Our starting design is a helical minibinder of 84 residues, which lays its first helix across the target and supports it with the second and third. The target is an Smr domain-containing protein from Sphingomonadales.

Here is the target: MDGTWERRIRGGNINPDMSIDLHGHSLSAAHARLNQALASAVMNQARVLLVVTGKPPKTAEKSGSSRRGAIRGEIGHWLETSPHAHRIASVRIAHPRHGGDGALYVILRRAK

And here is the starting binder: SKRTDGYLDLALFMVDVLLDKYEEVEDAIEKKPTKKLYKALKEAKKQINRAFDLYDILYAKGTKKTFKEIDSLEKKVFKFLKNN

This is the structural model for those sequences.
Amino acid sequence: MDGTWERRIRGGNINPDMSIDLHGHSLSAAHARLNQALASAVMNQARVLLVVTGKPPKTAEKSGSSRRGAIRGEIGHWLETSPHAHRIASVRIAHPRHGGDGALYVILRRAK
Amino acid sequence: SKRTDGYLDLALFMVDVLLDKYEEVEDAIEKKPTKKLYKALKEAKKQINRAFDLYDILYAKGTKKTFKEIDSLEKKVFKFLKNN
Repeated sequence: MDGTWERRIRGGNINPDMSIDLHGHSLSAAHARLNQALASAVMNQARVLLVVTGKPPKTAEKSGSSRRGAIRGEIGHWLETSPHAHRIASVRIAHPRHGGDGALYVILRRAK
Repeated sequence: SKRTDGYLDLALFMVDVLLDKYEEVEDAIEKKPTKKLYKALKEAKKQINRAFDLYDILYAKGTKKTFKEIDSLEKKVFKFLKNN
């Protein structure tokens, strides 16, 4: 673990086990797709599910209730009310190489 | 920057390996609870929470101080994993 740990960290990157793209969908379609992806990720013992939501709206346009902002605003609630909520360790903005502000990591605990 | 990107990866990788250890310790406690195992569980959770905090800080307003804090956590994680 010593040398491998250092080499992996310095040269390696975290990679999502699964991904789903919600951008371009209505709120109801995005919610359904997220539910399906989360259930599948739990069943497959995934550690990291990447959820692509699309770019946030431009601040200068003042589009406060845009659909992209709406999906991003709802994902936390959808995850908290999911039957799988107890499997979610954390939700974080994705690394820039995986979409940054346009995506989220859902980090999962594995069932015994 | 590429340096910042590397530290974001390091923080998330630490979470990944610590969650694996956390779950391993949980399984061991279920088979035979000991004070050592509960102490390891608590320490793993503490380090996971710290790694998430540093990821958030670095993402929002990362500085060289944040890099040093992540380096410090890495040393603690390495020692913890080696000893448990």

Every structure and outcome here is a computed prediction, untested by experiment.

The binder's helix 1 rests against the target's hydrophobic W5, I9 and I14, then offers a run of acidic side chains to the target's R47, R109, R110 and K112. Helix 2 covers the strand around the target's R92, and helix 3 meets the target's W5. Each step mutates the best design so far, which we call the incumbent. Mutated residues are always the binder's, and the partners they touch are the target's.

We begin with D56P, in helix 2, where the aspartate lies against R92 and forms a salt bridge with it. Computed binding goes down sharply, and the binder can no longer be placed with confidence. Proline removes the charge and lacks the backbone NH that a helix needs, so it probably disturbs both the pairing and the helix.

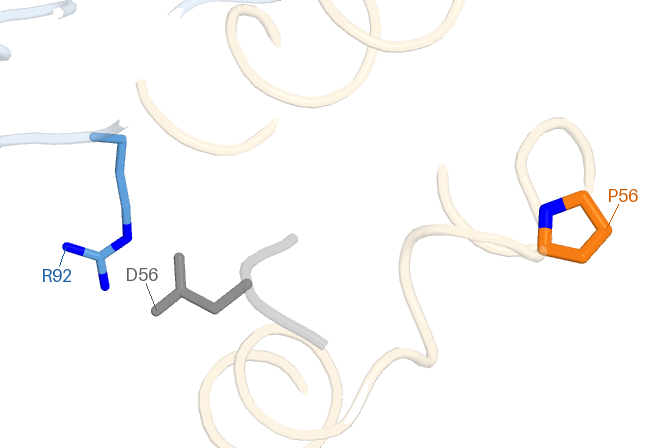
D56P laid onto the earlier pose beside the target's R92, with the old side chain gray, the new one orange and target residues blue. Throughout, dashed lines are the polar contacts of just the one model drawn; the text goes by what most predictions agree on, which may be fewer bonds.

Next comes D20N/Y55Q. D20 forms salt bridges with R47 and R110, while Y55 leans on R92 and hydrogen-bonds to the backbone of I93 and H95. Computed binding falls a long way. N20 keeps its partners through neutral hydrogen bonds, and Q55 leaves the backbone for a hydrogen bond to R92. Loosening both helices together may be the trouble, though we cannot divide the blame.

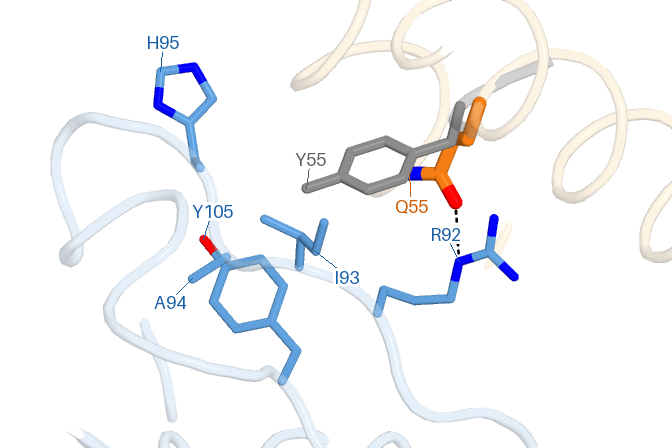
Y55Q with the target's R92, I93, A94, H95 and Y105.

D20Y changes that same arginine-pairing aspartate by itself. Computed binding goes down. The tyrosine rests against R47 without a salt bridge, and the binder's D16 loses its own bridge to R47. Despite new contacts elsewhere, a bulky ring seems to fit this polar cluster poorly.

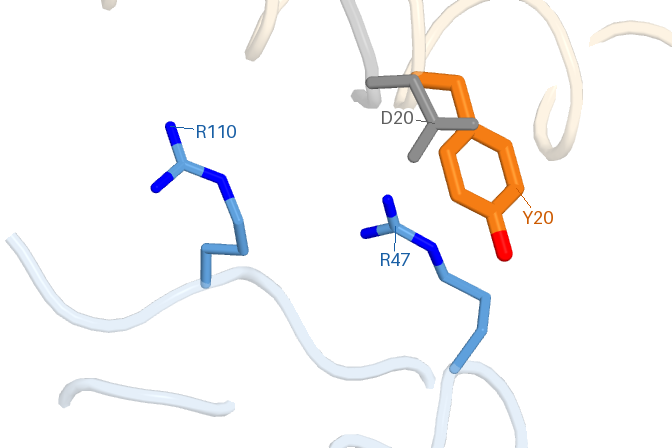
D20Y beside the target's R47 and R110.

In D5F/E23R, we alter two distant parts of helix 1. D5 touches H95 and hydrogen-bonds to it through its own backbone; E23 pairs with R47 and bonds to the backbone of R110. The result is a steep drop in computed binding, with no reliable placement. An arginine facing arginines suggests repulsion, although the phenylalanine may contribute.

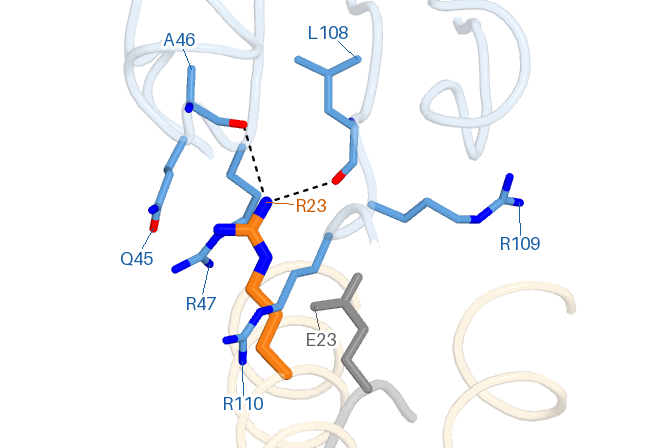
E23R near the target's R47, R109 and R110.

E30Q takes the charge off a glutamate that pairs with K112. Computed binding holds about level. The glutamine finds no lasting partner, so this bridge at the rim was probably worth little, as is common for charges exposed to water.

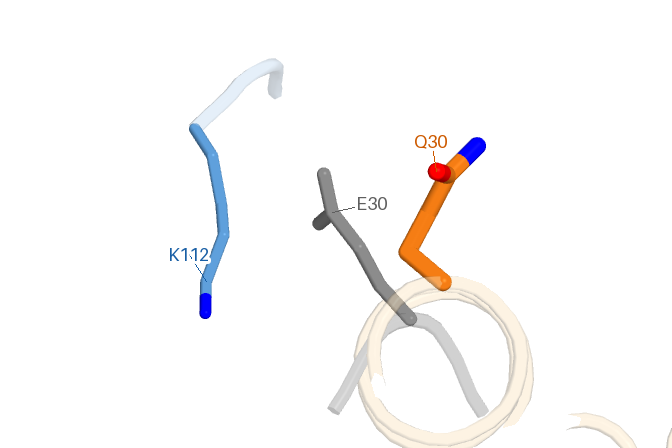
E30Q and the target's K112.

Now consider D5L/L12G, which replaces the aspartate at H95 and a leucine nestled against I14 and Y105. Down goes computed binding, by a wide margin, and the pose becomes uncertain. Glycine would leave a hole and make the helix more flexible, but its effect is not separated from that of D5L.

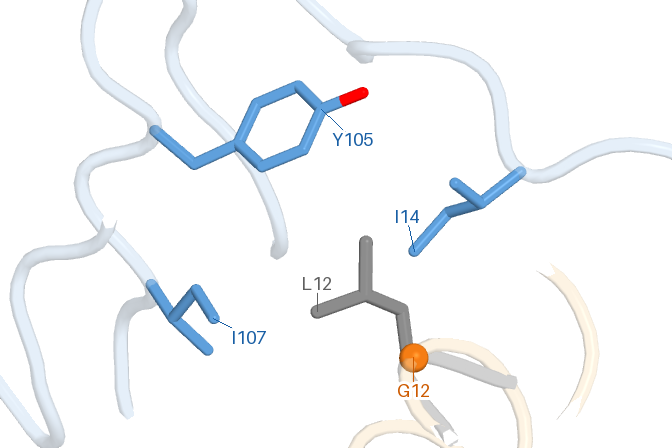
L12G laid onto the earlier pose, with the target's I14, Y105 and I107.

L12M changes only that leucine at I14 and Y105. Computed binding goes up. Methionine keeps both partners and also reaches R92 and I107, while the binder's E23 gains a bridge to R109. A longer, more flexible hydrophobic chain probably fills this space better. We carry L12M forward in a new incumbent.

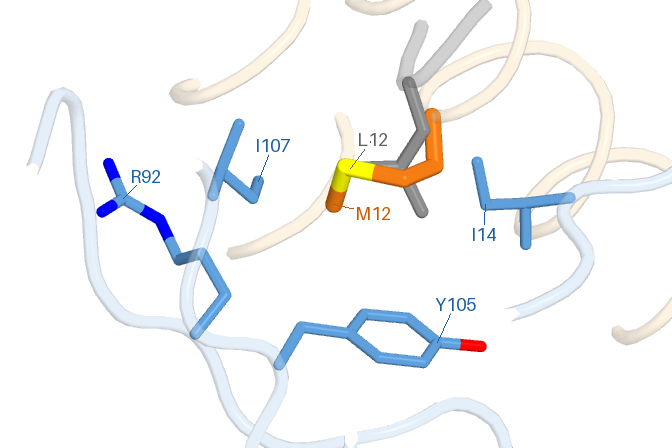
L12M among the target's I14, R92, Y105 and I107.

On that background we make L19Y/Y59F. L19, in helix 1, touches R47. Y59, in helix 2, lies over I93, A94 and P96 and hydrogen-bonds to the A94 backbone. Computed binding drops heavily. Y19 adds contact with A89 and I107, whereas F59 retains only I93. The larger ring at 19 may crowd the interface, perhaps compounded by the lost hydroxyl at 59.

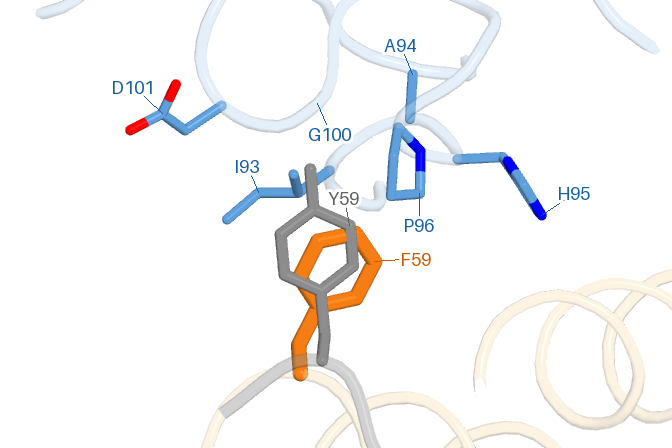
Y59F near the target's I93, A94 and P96.

Y22E/Y59M replaces the same tyrosine, along with one in helix 1 that rests on R109. There is little change in computed binding. M59 touches I93 and P96 without the hydrogen bond. E22 forms a bridge to R109, but the binder's E23 and E26 lose theirs, so the new acid may simply be taking over from its neighbours.

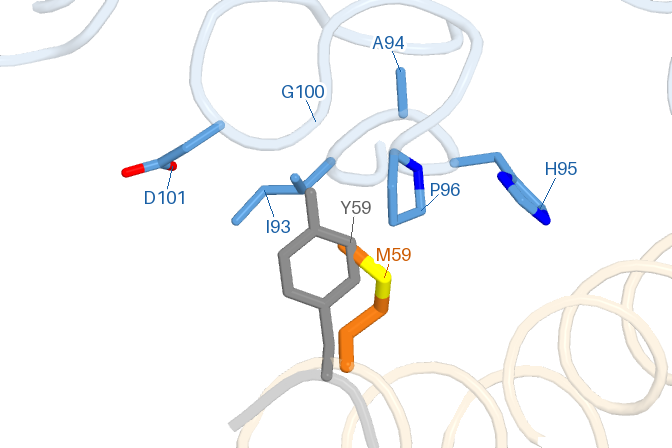
Y59M near the target's I93, A94 and P96.

With D16L we turn to the middle of helix 1, where the aspartate touches I14 and pairs with R47. Computed binding rises. Leucine gives up the salt bridge and settles against I14, R47 and V48. The likely lesson is that this spot is largely hydrophobic, and that a charge here pays more for shedding water than its bridge returns. D16L joins L12M in the incumbent.

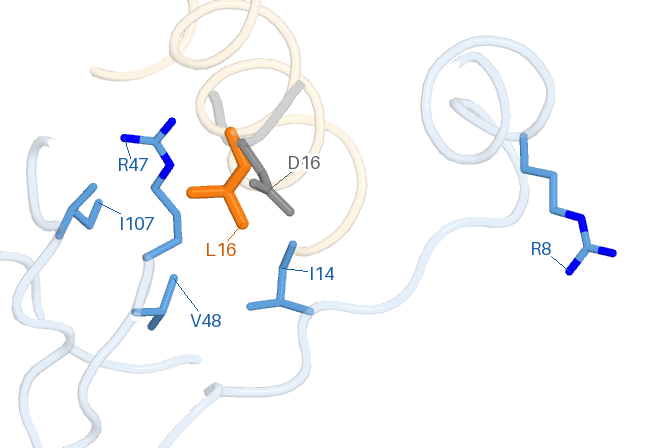
D16L among the target's R8, I14, R47, V48 and I107.

E24I replaces a helix 1 glutamate that only grazes M1. Computed binding stays much the same. The isoleucine makes no consistent contact, presumably because it has little target surface within reach.

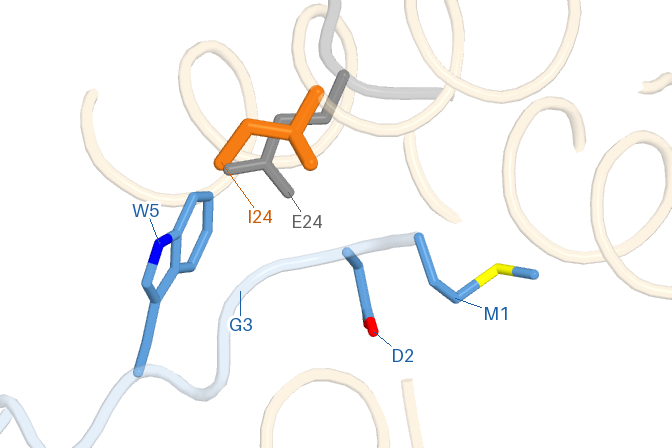
E24I with the target's M1, D2, G3 and W5.

L19I shifts the branch point of the side chain resting on R47. This leaves computed binding about where it was. Isoleucine still touches R47, and the binder's D27 picks up a bridge to R110. Either aliphatic shape appears to serve, and the incumbent keeps its leucine.

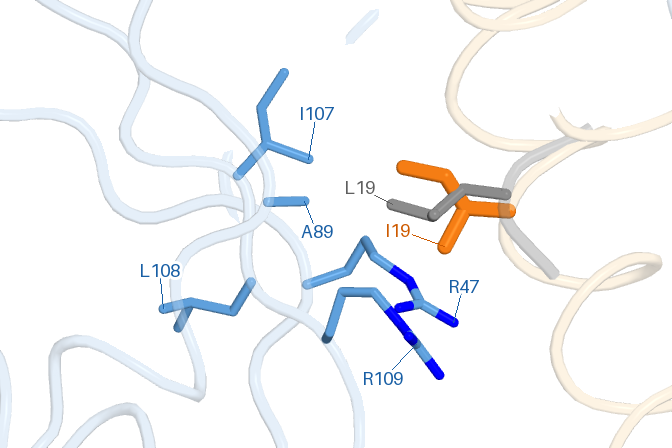
L19I beside the target's R47, A89 and I107.

The next step is K21I/E23W. K21 has no regular partner, while E23 bridges to R47 and R109 and bonds to the R110 backbone. We see computed binding go down. I21 remains unengaged, W23 lies against A89 and R109, and the binder's L16 and L19 lose touch with R47. Losing the glutamate's polar network is the likelier cause, though it is not isolated.

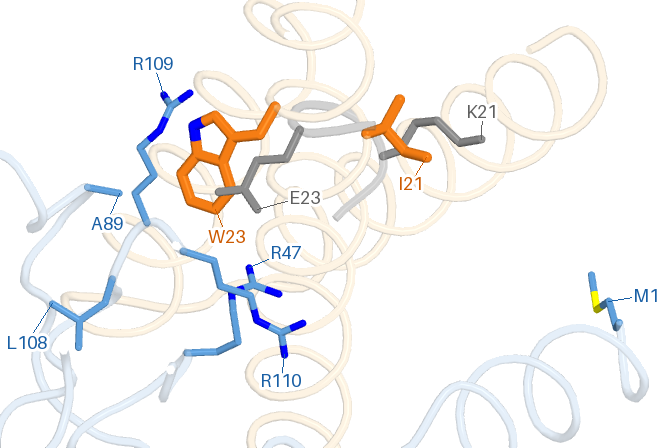
K21I/E23W with the target's M1, R47, A89, R109 and R110.

Y59R/E74L changes the tyrosine over I93, A94 and P96, and a helix 3 glutamate now paired with R10. Computed binding hardly moves. R59 keeps a hydrogen bond to the A94 backbone and adds a bridge to D101, while L74 merely brushes I9 and R10. A bridge gained may offset a bridge lost, or neither may matter much.

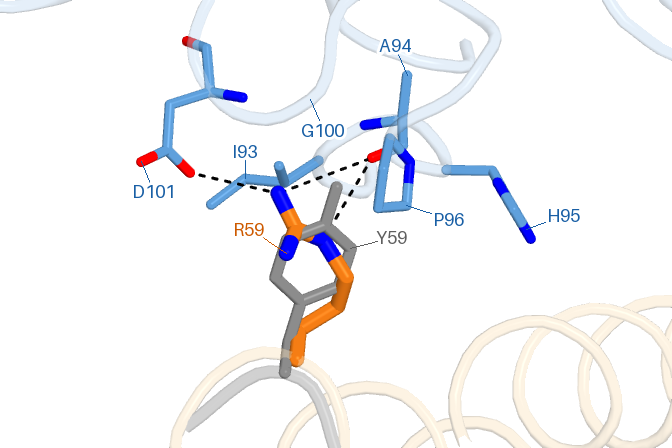
Y59R with the target's I93, A94, P96 and D101.

In D20S/L81Y, we replace the aspartate bridging R47 and R110, and a helix 3 leucine that just reaches I9. Computed binding is essentially unchanged. Serine hydrogen-bonds to R47, Y81 skims W5, and the binder's D27 takes up R110. Position 20 apparently can do without its charge when the replacement is small and polar and a neighbour compensates.

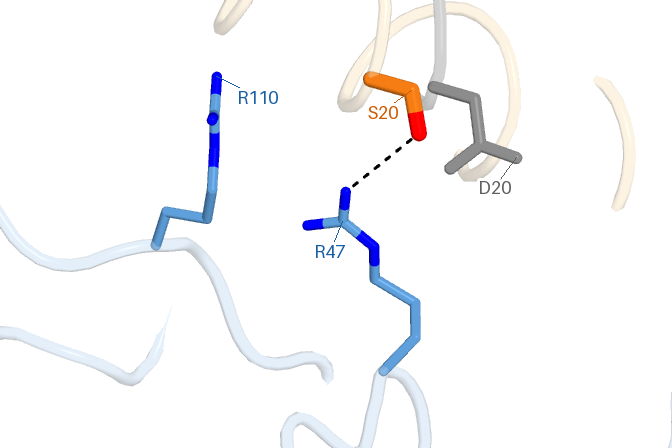
D20S beside the target's R47 and R110.

E26R reverses the charge of a helix 1 residue paired with R109. Computed binding shows no real shift. The arginine hydrogen-bonds to the R110 backbone, and the binder's E23 also lets go of R109. Near the edge of the interface, a long side chain probably has room to avoid like charges.

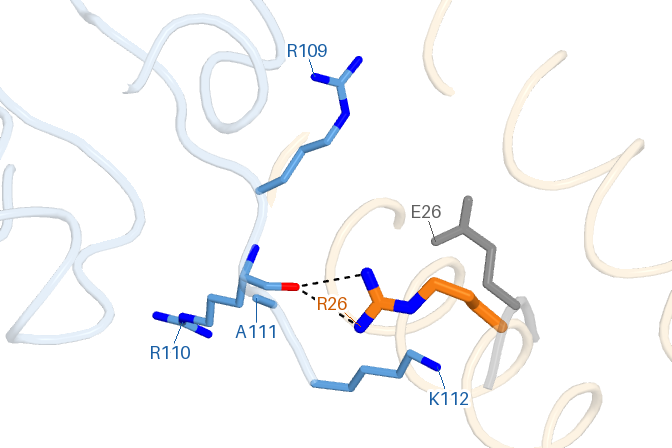
E26R along the target's R109, R110, A111 and K112.

Then we have F13N/Y55L. F13, in helix 1, sits against W5, I9, G12 and I14, and Y55 bonds to the backbone of I93 and H95. Computed binding comes out about even, so neither mutation is kept. The binder's new N13 touches I9 and hydrogen-bonds to the backbone of R8 and G12, while L55 scarcely reaches R92. Backbone bonds gained by one helix may balance those lost by the other.

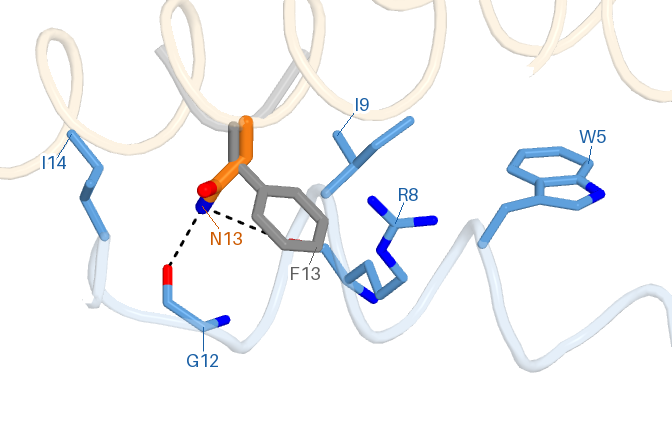
F13N among the target's W5, R8, I9, G12 and I14.

F13N/F52E pairs the same replacement of F13 with a change in helix 2, where F52 covers S90, R92 and I107. Here computed binding goes up. The asparagine bonds to the backbone of R8, I9 and G12, and the binder's M14 and V17 gain contact with I9. E52 hydrogen-bonds to S90 and forms a salt bridge with R92. Both appear to satisfy polar groups that a phenyl ring could only cover, but neither is tested alone, so the credit belongs to the pair. Both enter the incumbent.

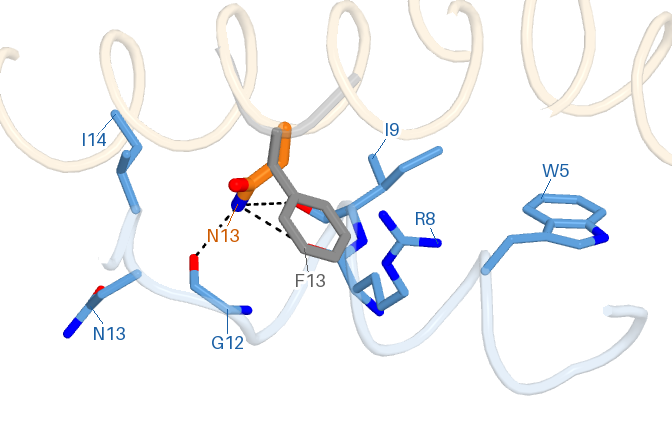
The binder's F13N with the target's W5, R8, I9, G12, N13 and I14.

L10F enlarges a helix 1 leucine that touches I9. Computed binding remains roughly the same, and the leucine stays. Phenylalanine meets that same I9, while the binder's D20 gains a bridge to R110 and its N13 loses the bond to I9. The extra bulk seems to find nothing more to hold.

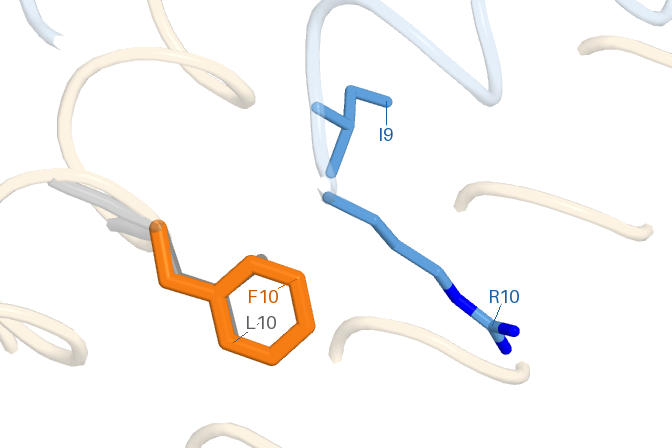
L10F beside the target's I9 and R10.

The best design overall is therefore L12M/F13N/D16L/F52E, with a confidently predicted interface and computed binding far above that of the start.

Its sequence is: SKRTDGYLDLAMNMVLVLLDKYEEVEDAIEKKPTKKLYKALKEAKKQINRAEDLYDILYAKGTKKTFKEIDSLEKKVFKFLKNN

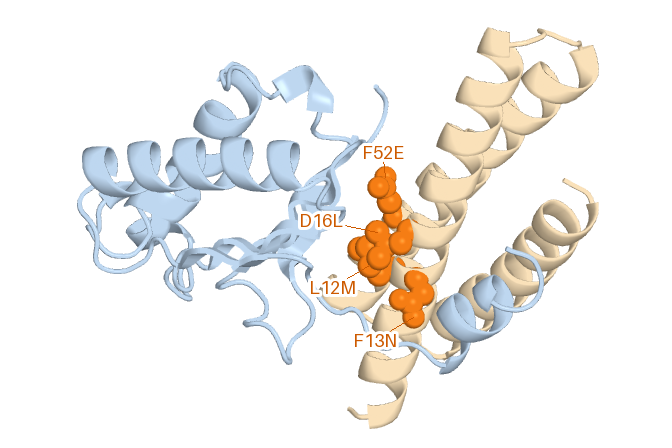
The whole final complex, with the target pale blue, the binder pale orange and the side chains that differ from the start as orange spheres.

So what does this target want? At the centre of helix 1, the predictions favor hydrophobic side chains: methionine at 12, reaching the target's I14 and I107, and leucine at 16, against its R47 and V48. On either side they favor, as a pair, asparagine at 13 for the target's backbone around R8 to G12, and glutamate at 52 for its S90 and R92.

The favored design also keeps acids at binder positions 20, 23 and 56 facing the target's arginines, an aliphatic residue at 19, and tyrosines at 55 and 59 along the target's backbone. Positions 20, 55 and 59 accept substitutes in some combinations, and the changes at 10, 24, 26 and 30 matter little.

The predictions argue against proline at 56 and a bulky ring at 20. Less certainly, since these come from paired mutations, they argue against glycine at 12, tyrosine at 19, and replacing the acids at 5 and 23. Although this target is rich in arginine, computed binding is best when charge is placed selectively, around a centre that is hydrophobic and well filled.